# Mutating a minibinder against an archaeal Roadblock/LAMTOR2 protein

The target is a Roadblock/LAMTOR2 domain-containing protein from Archaea, possibly just one domain of it. Its binding site is a mostly helical surface rich in alanine, serine and aliphatic residues, bordered by a loop carrying charged side chains.

Target sequence: MWVTIAQQKLRSLMEDVMIGCGRWIEAIIIVSKDGSPMAYSANIDLEPDYVAAATSSIAGVTSSVLELLDSRGFDGIDIRLKEDRYLLLRSYESHYVVALTKPTPQLRFVNLALDACLSSGNEDV

Starting minibinder, 66 residues: MSFKQRFILALKELYALGERIILELGKKNPGITPAQVKRALKFNRAHEKAVLKTVEKMDDDDDREN

Co-folded model of the target and the binder:
Amino acid sequence: MWVTIAQQKLRSLMEDVMIGCGRWIEAIIIVSKDGSPMAYSANIDLEPDYVAAATSSIAGVTSSVLELLDSRGFDGIDIRLKEDRYLLLRSYESHYVVALTKPTPQLRFVNLALDACLSSGNEDV
Amino acid sequence: MSFKQRFILALKELYALGERIILELGKKNPGITPAQVKRALKFNRAHEKAVLKTVEKMDDDDDREN
């Protein structure tokens, strides 16, 4: 039961994000620090294993450099892509939450929904 | 070369860039100690090792790229 609760927490987090801003999201993936995909949902054909490894690597190198500078880490990484899409990476406990948006998203609303869900995911319920 | 092998090479290049950035910051900033540089390099190399181990376990999909 406890293992199921932990898996359900990550799936519930992903579902909450999609309820809040899913109309602007093409894909969302939750990634462990070792680059493994832990949960994902996508409206497009993508390779979750390779996306997870790539995004974890970007986050890991960023963390290593920041460790040298001030050891505070980062809350998120935003990459603006062609066609006014965004790759939004957020730190969440021992994982990363990675969202790929549709073109021209309501980015302010996407960020508000992400912030709300990632804060609520830490609640004891 | 397979897509998986090209991907592994790209990841190694990314971590090598991280290592180079760490070394250059340590050389140019007198407030950064050699111990801080060594710790940052250790974190970078440990993370590279973990991610590459994960990727190496993925299926070989040379034919699946079709």

All structures and outcomes here are computed predictions rather than measurements. Each design adds one binder mutation to the running best, and that mutation is carried forward only if it improves predicted binding.

## Design 1: V51L

V51, in the binder's second helix, rests against target D34 and A53. V51L is predicted to make the binder hold the target less well. Leucine keeps target A53 and trades D34 for S56 and S57, while binder Y15 loses its hydrogen bond to target S57 and binder L14 leaves target I58. The extra bulk probably disturbs the neighboring contacts.

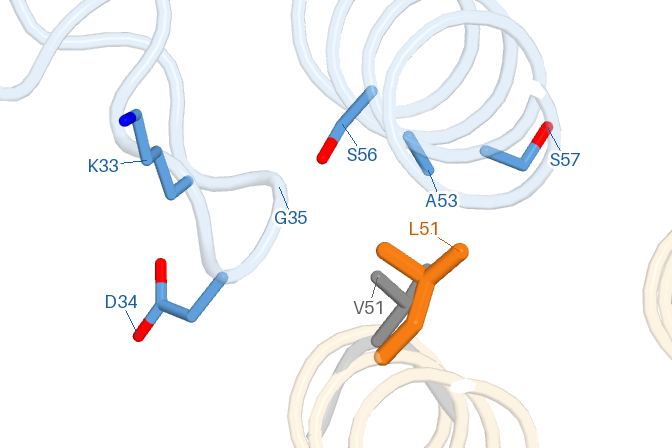
V51L, with the old side chain in gray, the new one in orange and target residues including D34, A53, S56 and S57 in blue. The close-ups each come from a single predicted structure, whose polar contacts are dashed; some don't hold up in repeat predictions, and the text doesn't count them.

## Design 2: R39H

Binder R39, also in helix 2, forms a salt bridge with target E67. R39H likely leaves complex formation about where it was. Histidine still lies against E67 without the bridge, suggesting that this charge pair contributes little.

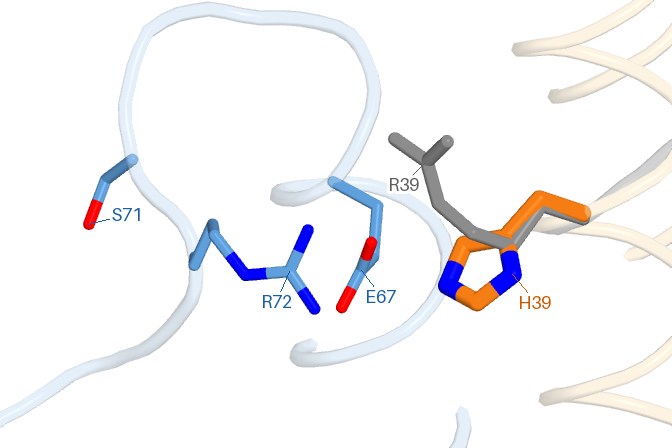
R39H beside target E67, S71 and R72.

## Design 3: I22W

I22, in binder helix 1, nestles among target S64, V65 and L68. I22W greatly weakens predicted binding. The complex cannot be modelled with confidence, so there are no new contacts to interpret. A plausible reason is that the indole ring cannot fit a space that suits isoleucine.

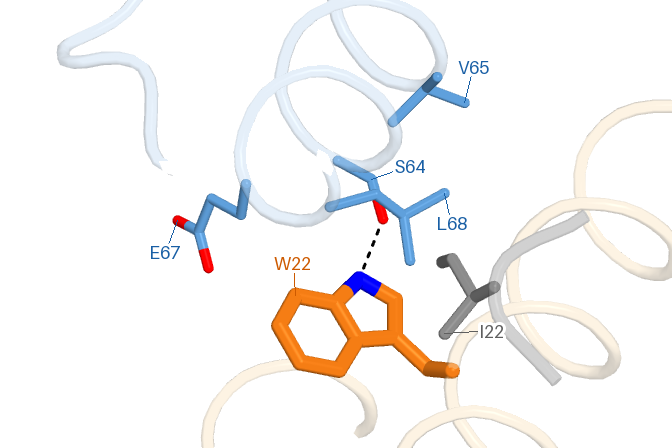
I22W with target S64, V65, E67 and L68.

## Design 4: I21R

Next door, binder I21 makes a hydrophobic contact with target V65. With I21R, binding is expected to go down. Arginine only grazes V65, and its charged, flexible side chain is probably a poor cover for this nonpolar spot.

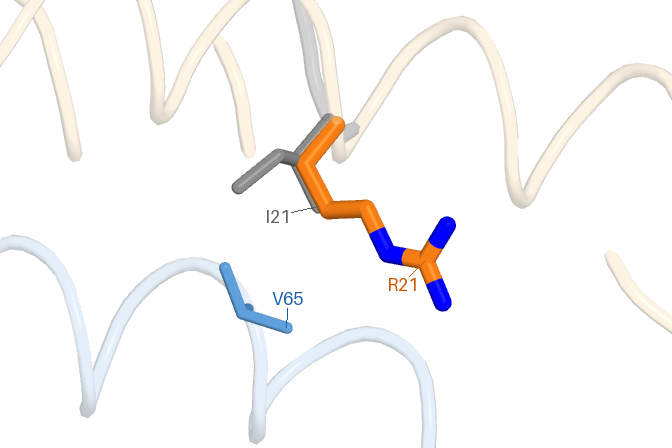
I21R next to target V65.

## Design 5: K4W

K4, near the start of binder helix 1, just brushes target Y50. K4W makes the modelled binding worse. Tryptophan makes equally marginal contact with Y50, so no aromatic packing is gained, but the contacts do not explain the decline.

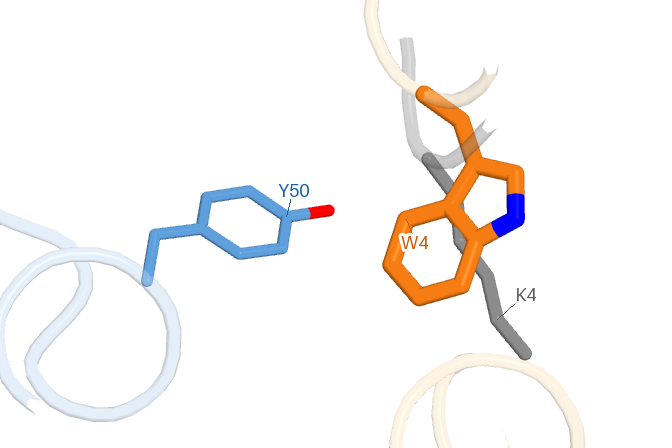
K4W near target Y50.

## Design 6: A50M

Binder A50, in helix 2, sits against D34 in the target's loop. A50M is predicted to favor complex formation, and this design replaces the start as the running best. Methionine also contacts target D34, while binder V51 gives up that contact. The longer side chain may cover the loop more fully than a methyl group can.

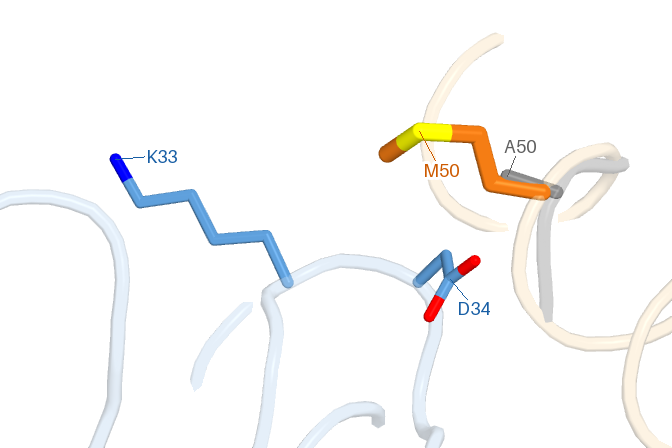
A50M alongside target K33 and D34.

## Design 7: Y15F

Y15, in binder helix 1, lies against target S57 and V61 and hydrogen-bonds to S57. Y15F leaves predicted binding essentially as is. Phenylalanine keeps the packing without the hydrogen bond, and binder H47 exchanges its packing against target S56 for a bond to that residue's backbone. The ring seems to matter more than the hydroxyl, although the new bond may compensate.

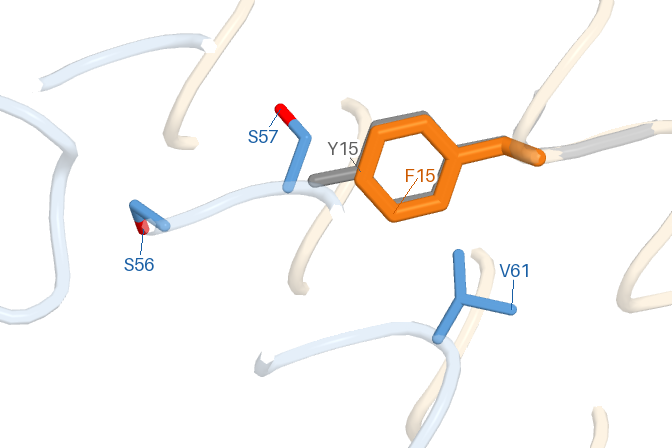
Y15F with target S56, S57 and V61.

## Design 8: H47W

H47, in binder helix 2, touches target S56 and G60 and hydrogen-bonds to the backbone of target K33. With H47W, predicted binding goes up sharply, so it joins A50M in the running best.

Tryptophan gives up the K33 hydrogen bond, but fits against target K33, G60 and Y96 and hydrogen-bonds to the backbone and side chain of target S56. Glycine leaves an opening on a helix surface, and the broad indole probably fills the one at G60 while its NH finds a polar partner.

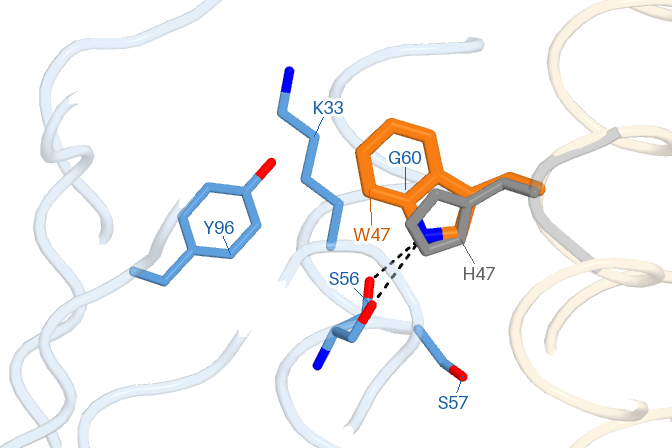
H47W among target K33, S56, G60 and Y96.

## Design 9: L11F

Binder L11, in helix 1, has only glancing contact with target A54 and S57. L11F is expected to make the binder a weaker partner. Phenylalanine merely skims S57, and binder V51 regains target D34. The contacts give no clear cause, though a rigid ring may be awkward to accommodate here.

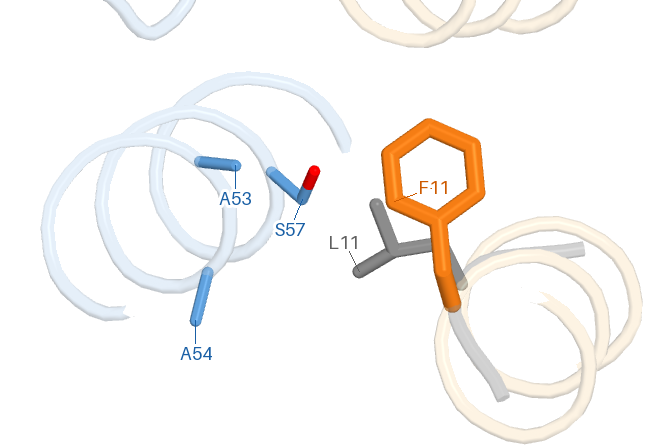
L11F near target A53, A54 and S57.

## Design 10: L14M

One turn along the binder helix, L14 leans on target S57 and I58. L14M likely has little effect on complex formation. Methionine keeps those partners and also reaches target V61. Its greater flexibility may offset the added contact.

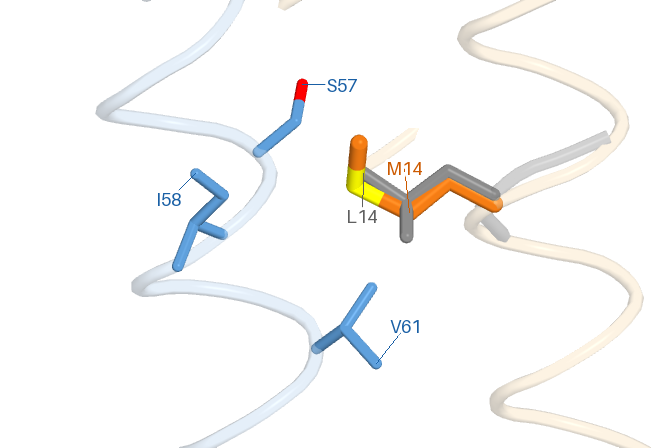
L14M beside target S57, I58 and V61.

## Design 11: W47L

Binder W47 spans target K33, G60 and Y96 and hydrogen-bonds to target S56. W47L weakens computed binding, so tryptophan stays. Leucine retains only G60, and binder M50 loses target K33 while binder V51 regains target D34. Hydrophobicity alone seems insufficient without the indole's reach and hydrogen bonding.

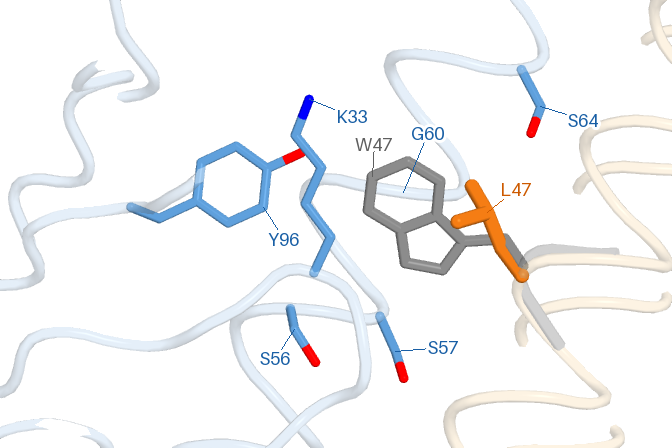
W47L with target K33, S56, G60 and Y96.

## Design 12: D61P

D61, in binder helix 3, has no consistent contact with the target. If D61P is applied, binding is predicted to rise, and the running best becomes A50M/H47W/D61P.

Proline settles against target Y50, as does binder K4, and binder D59 makes a backbone hydrogen bond with the same tyrosine. Binder R64 gains a salt bridge to target E47, while binder R39 loses its bridge to target E67. Proline restricts the backbone, so it may position the binder's tail as well as offering Y50 a nonpolar surface.

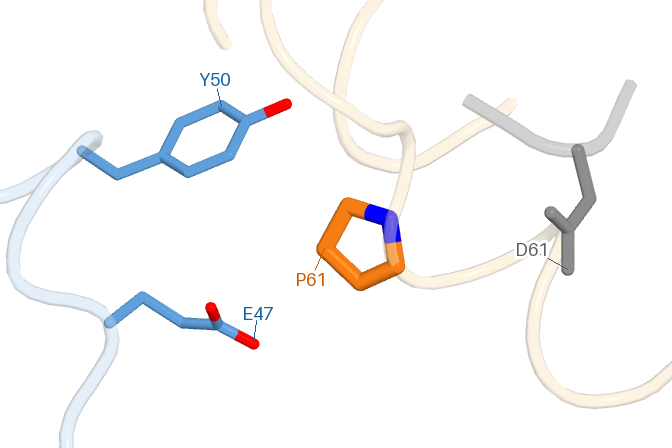
D61P near target E47 and Y50, with the old binder laid onto the new pose.

## Design 13: F43K

F43, in binder helix 2, lies over target S63 and S64. With F43K, the binder is predicted to bind much as before. Lysine keeps those contacts, hydrogen-bonds to S63 and forms a salt bridge with target E67, but binder N44 loses a hydrogen bond to target S64. That loss and the cost of desolvating a charge may cancel the gains.

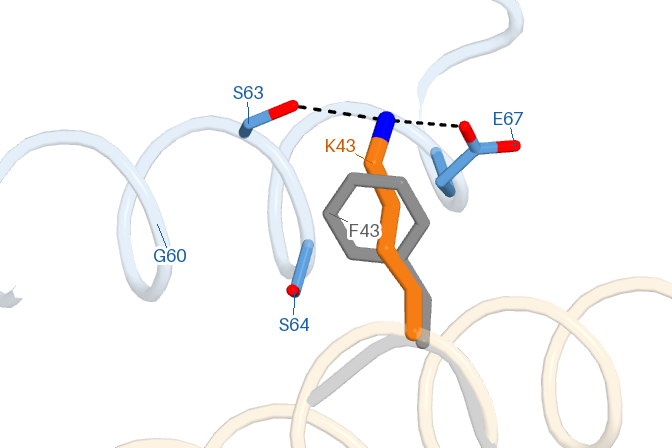
F43K alongside target S63, S64 and E67.

## Design 14: V37L

Binder V37, earlier in helix 2, scarcely reaches target L68. V37L likely leaves complex formation unaffected. Leucine's contact with L68 is just as faint, which suggests a position too peripheral for this small extension to matter.

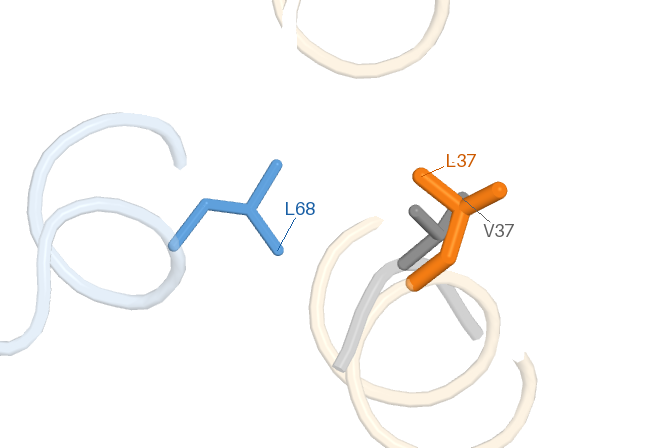
V37L near target L68.

## Design 15: F3L

F3, at the start of binder helix 1, rests on target Y50. F3L leaves modelled binding roughly unchanged. Leucine has no lasting target contact, so the ring appears dispensable, perhaps because binder F7, M58 and P61 also cover Y50.

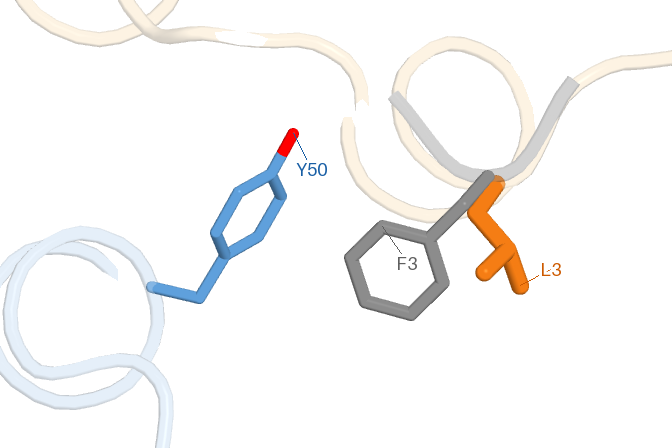
F3L beside target Y50.

## Design 16: V51R

In the running best, binder V51 sits against target A53. With V51R, binding is expected to fall. Arginine leaves A53 for target D34, G35 and S56, hydrogen-bonding to S56 and the target K33 backbone.

Binder R39 recovers its salt bridge and nearby packing shifts, but binder W47 loses its bond to the target S56 backbone and binder N44 loses one to target S64. As with leucine, a larger residue seems to gain contacts at its neighbors' expense.

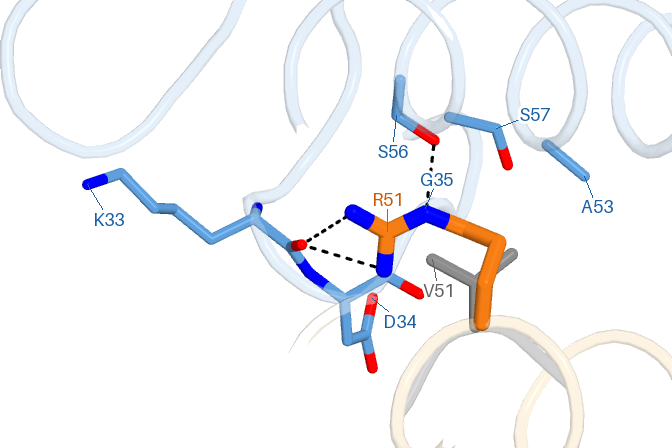
V51R among target K33, D34, G35, A53 and S56.

## Design 17: W47D

Binder W47 still lies against target K33, G60 and Y96 and bonds to target S56. W47D makes predicted binding worse. Aspartate only brushes target K33, S56, S57 and G60. Binder F43 shifts from target S63 and S64 to E67, and binder N44 loses a hydrogen bond to S64. A short, charged side chain probably leaves the indole's space unfilled.

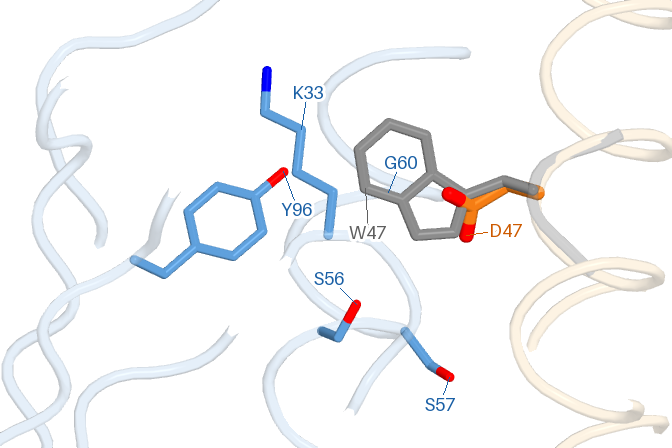
W47D with target K33, S56, S57, G60 and Y96.

## Design 18: V51K

This design returns to binder V51 and its contact with target A53. V51K likely disfavors complex formation. Lysine reaches target D34, G35 and S56 and bonds to the target K33 backbone, and binder Q36 gains a hydrogen bond to target D70. However, the A53 contact goes, and binder W47 and N44 lose the same bonds as with arginine. Size is again the likely problem, since uncharged leucine also fares worse than valine.

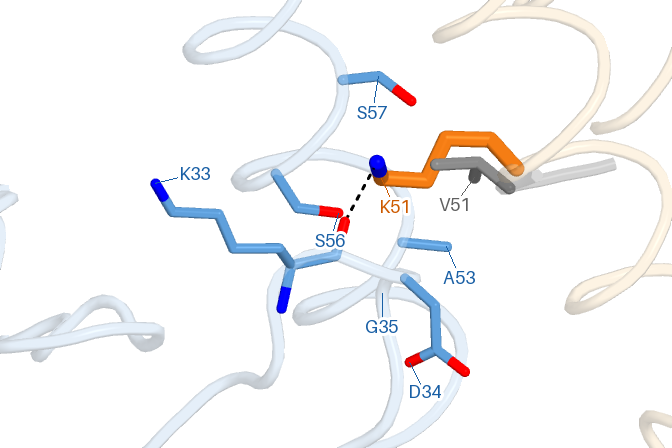
V51K among target K33, D34, G35, A53 and S56.

## Design 19: F3I

Binder F3 still has its ring against target Y50. F3I leaves predicted binding about the same. Like leucine, isoleucine makes no persistent target contact, supporting the idea that this position need not be aromatic in this background.

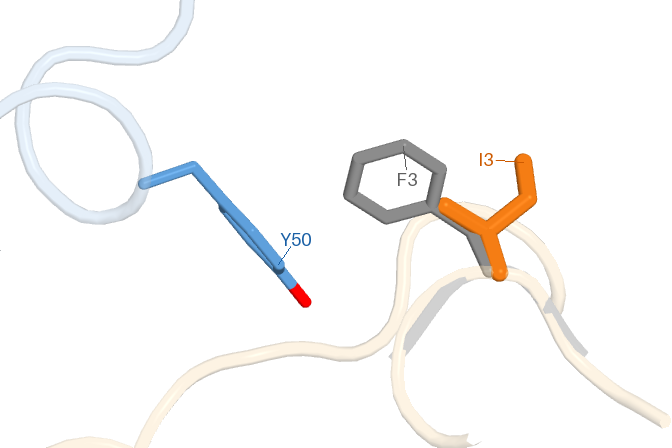
F3I next to target Y50.

## The overall best

The best design is A50M/H47W/D61P. It is predicted to bind far better than the start, and its interface is modelled with confidence. H47W gives the largest single step.

Final sequence: MSFKQRFILALKELYALGERIILELGKKNPGITPAQVKRALKFNRAWEKMVLKTVEKMDDPDDREN

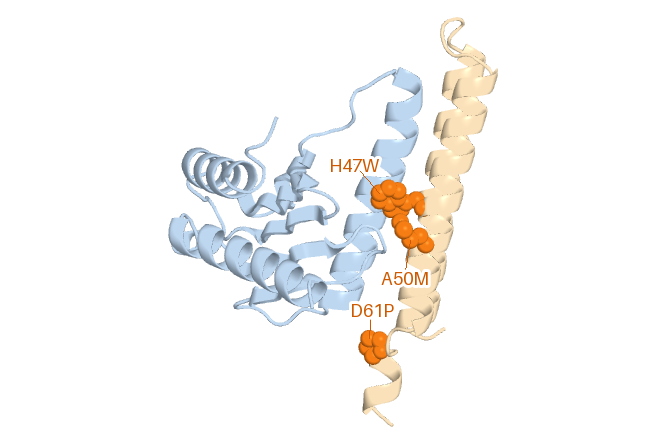
The final complex, with the target in pale blue, the binder in pale orange and the A50M/H47W/D61P side chains as orange spheres.

## What this target wants from a binder

Above all, the predictions favor tryptophan at binder position 47, where a broad ring with a hydrogen-bond donor can cover target G60, reach K33 and Y96, and bond to S56. They also favor methionine at binder 50 against the target's K33 and D34 loop, compact valine at binder 51 against target A53, and proline at binder 61 against target Y50. Isoleucines at binder 21 and 22 suit the target's hydrophobic V65 and L68 patch.

Binder positions 14 and 15 accept similar nonpolar or aromatic side chains, and positions 3, 37, 39 and 43 tolerate the substitutions tried without predicted gain.

The predictions argue against added bulk at binder 4, 11, 51 and especially 22, against arginine at 21, and against smaller side chains at 47. An extra hydrogen bond or salt bridge is not enough by itself to improve predicted binding, so check what the neighboring residues lose in exchange.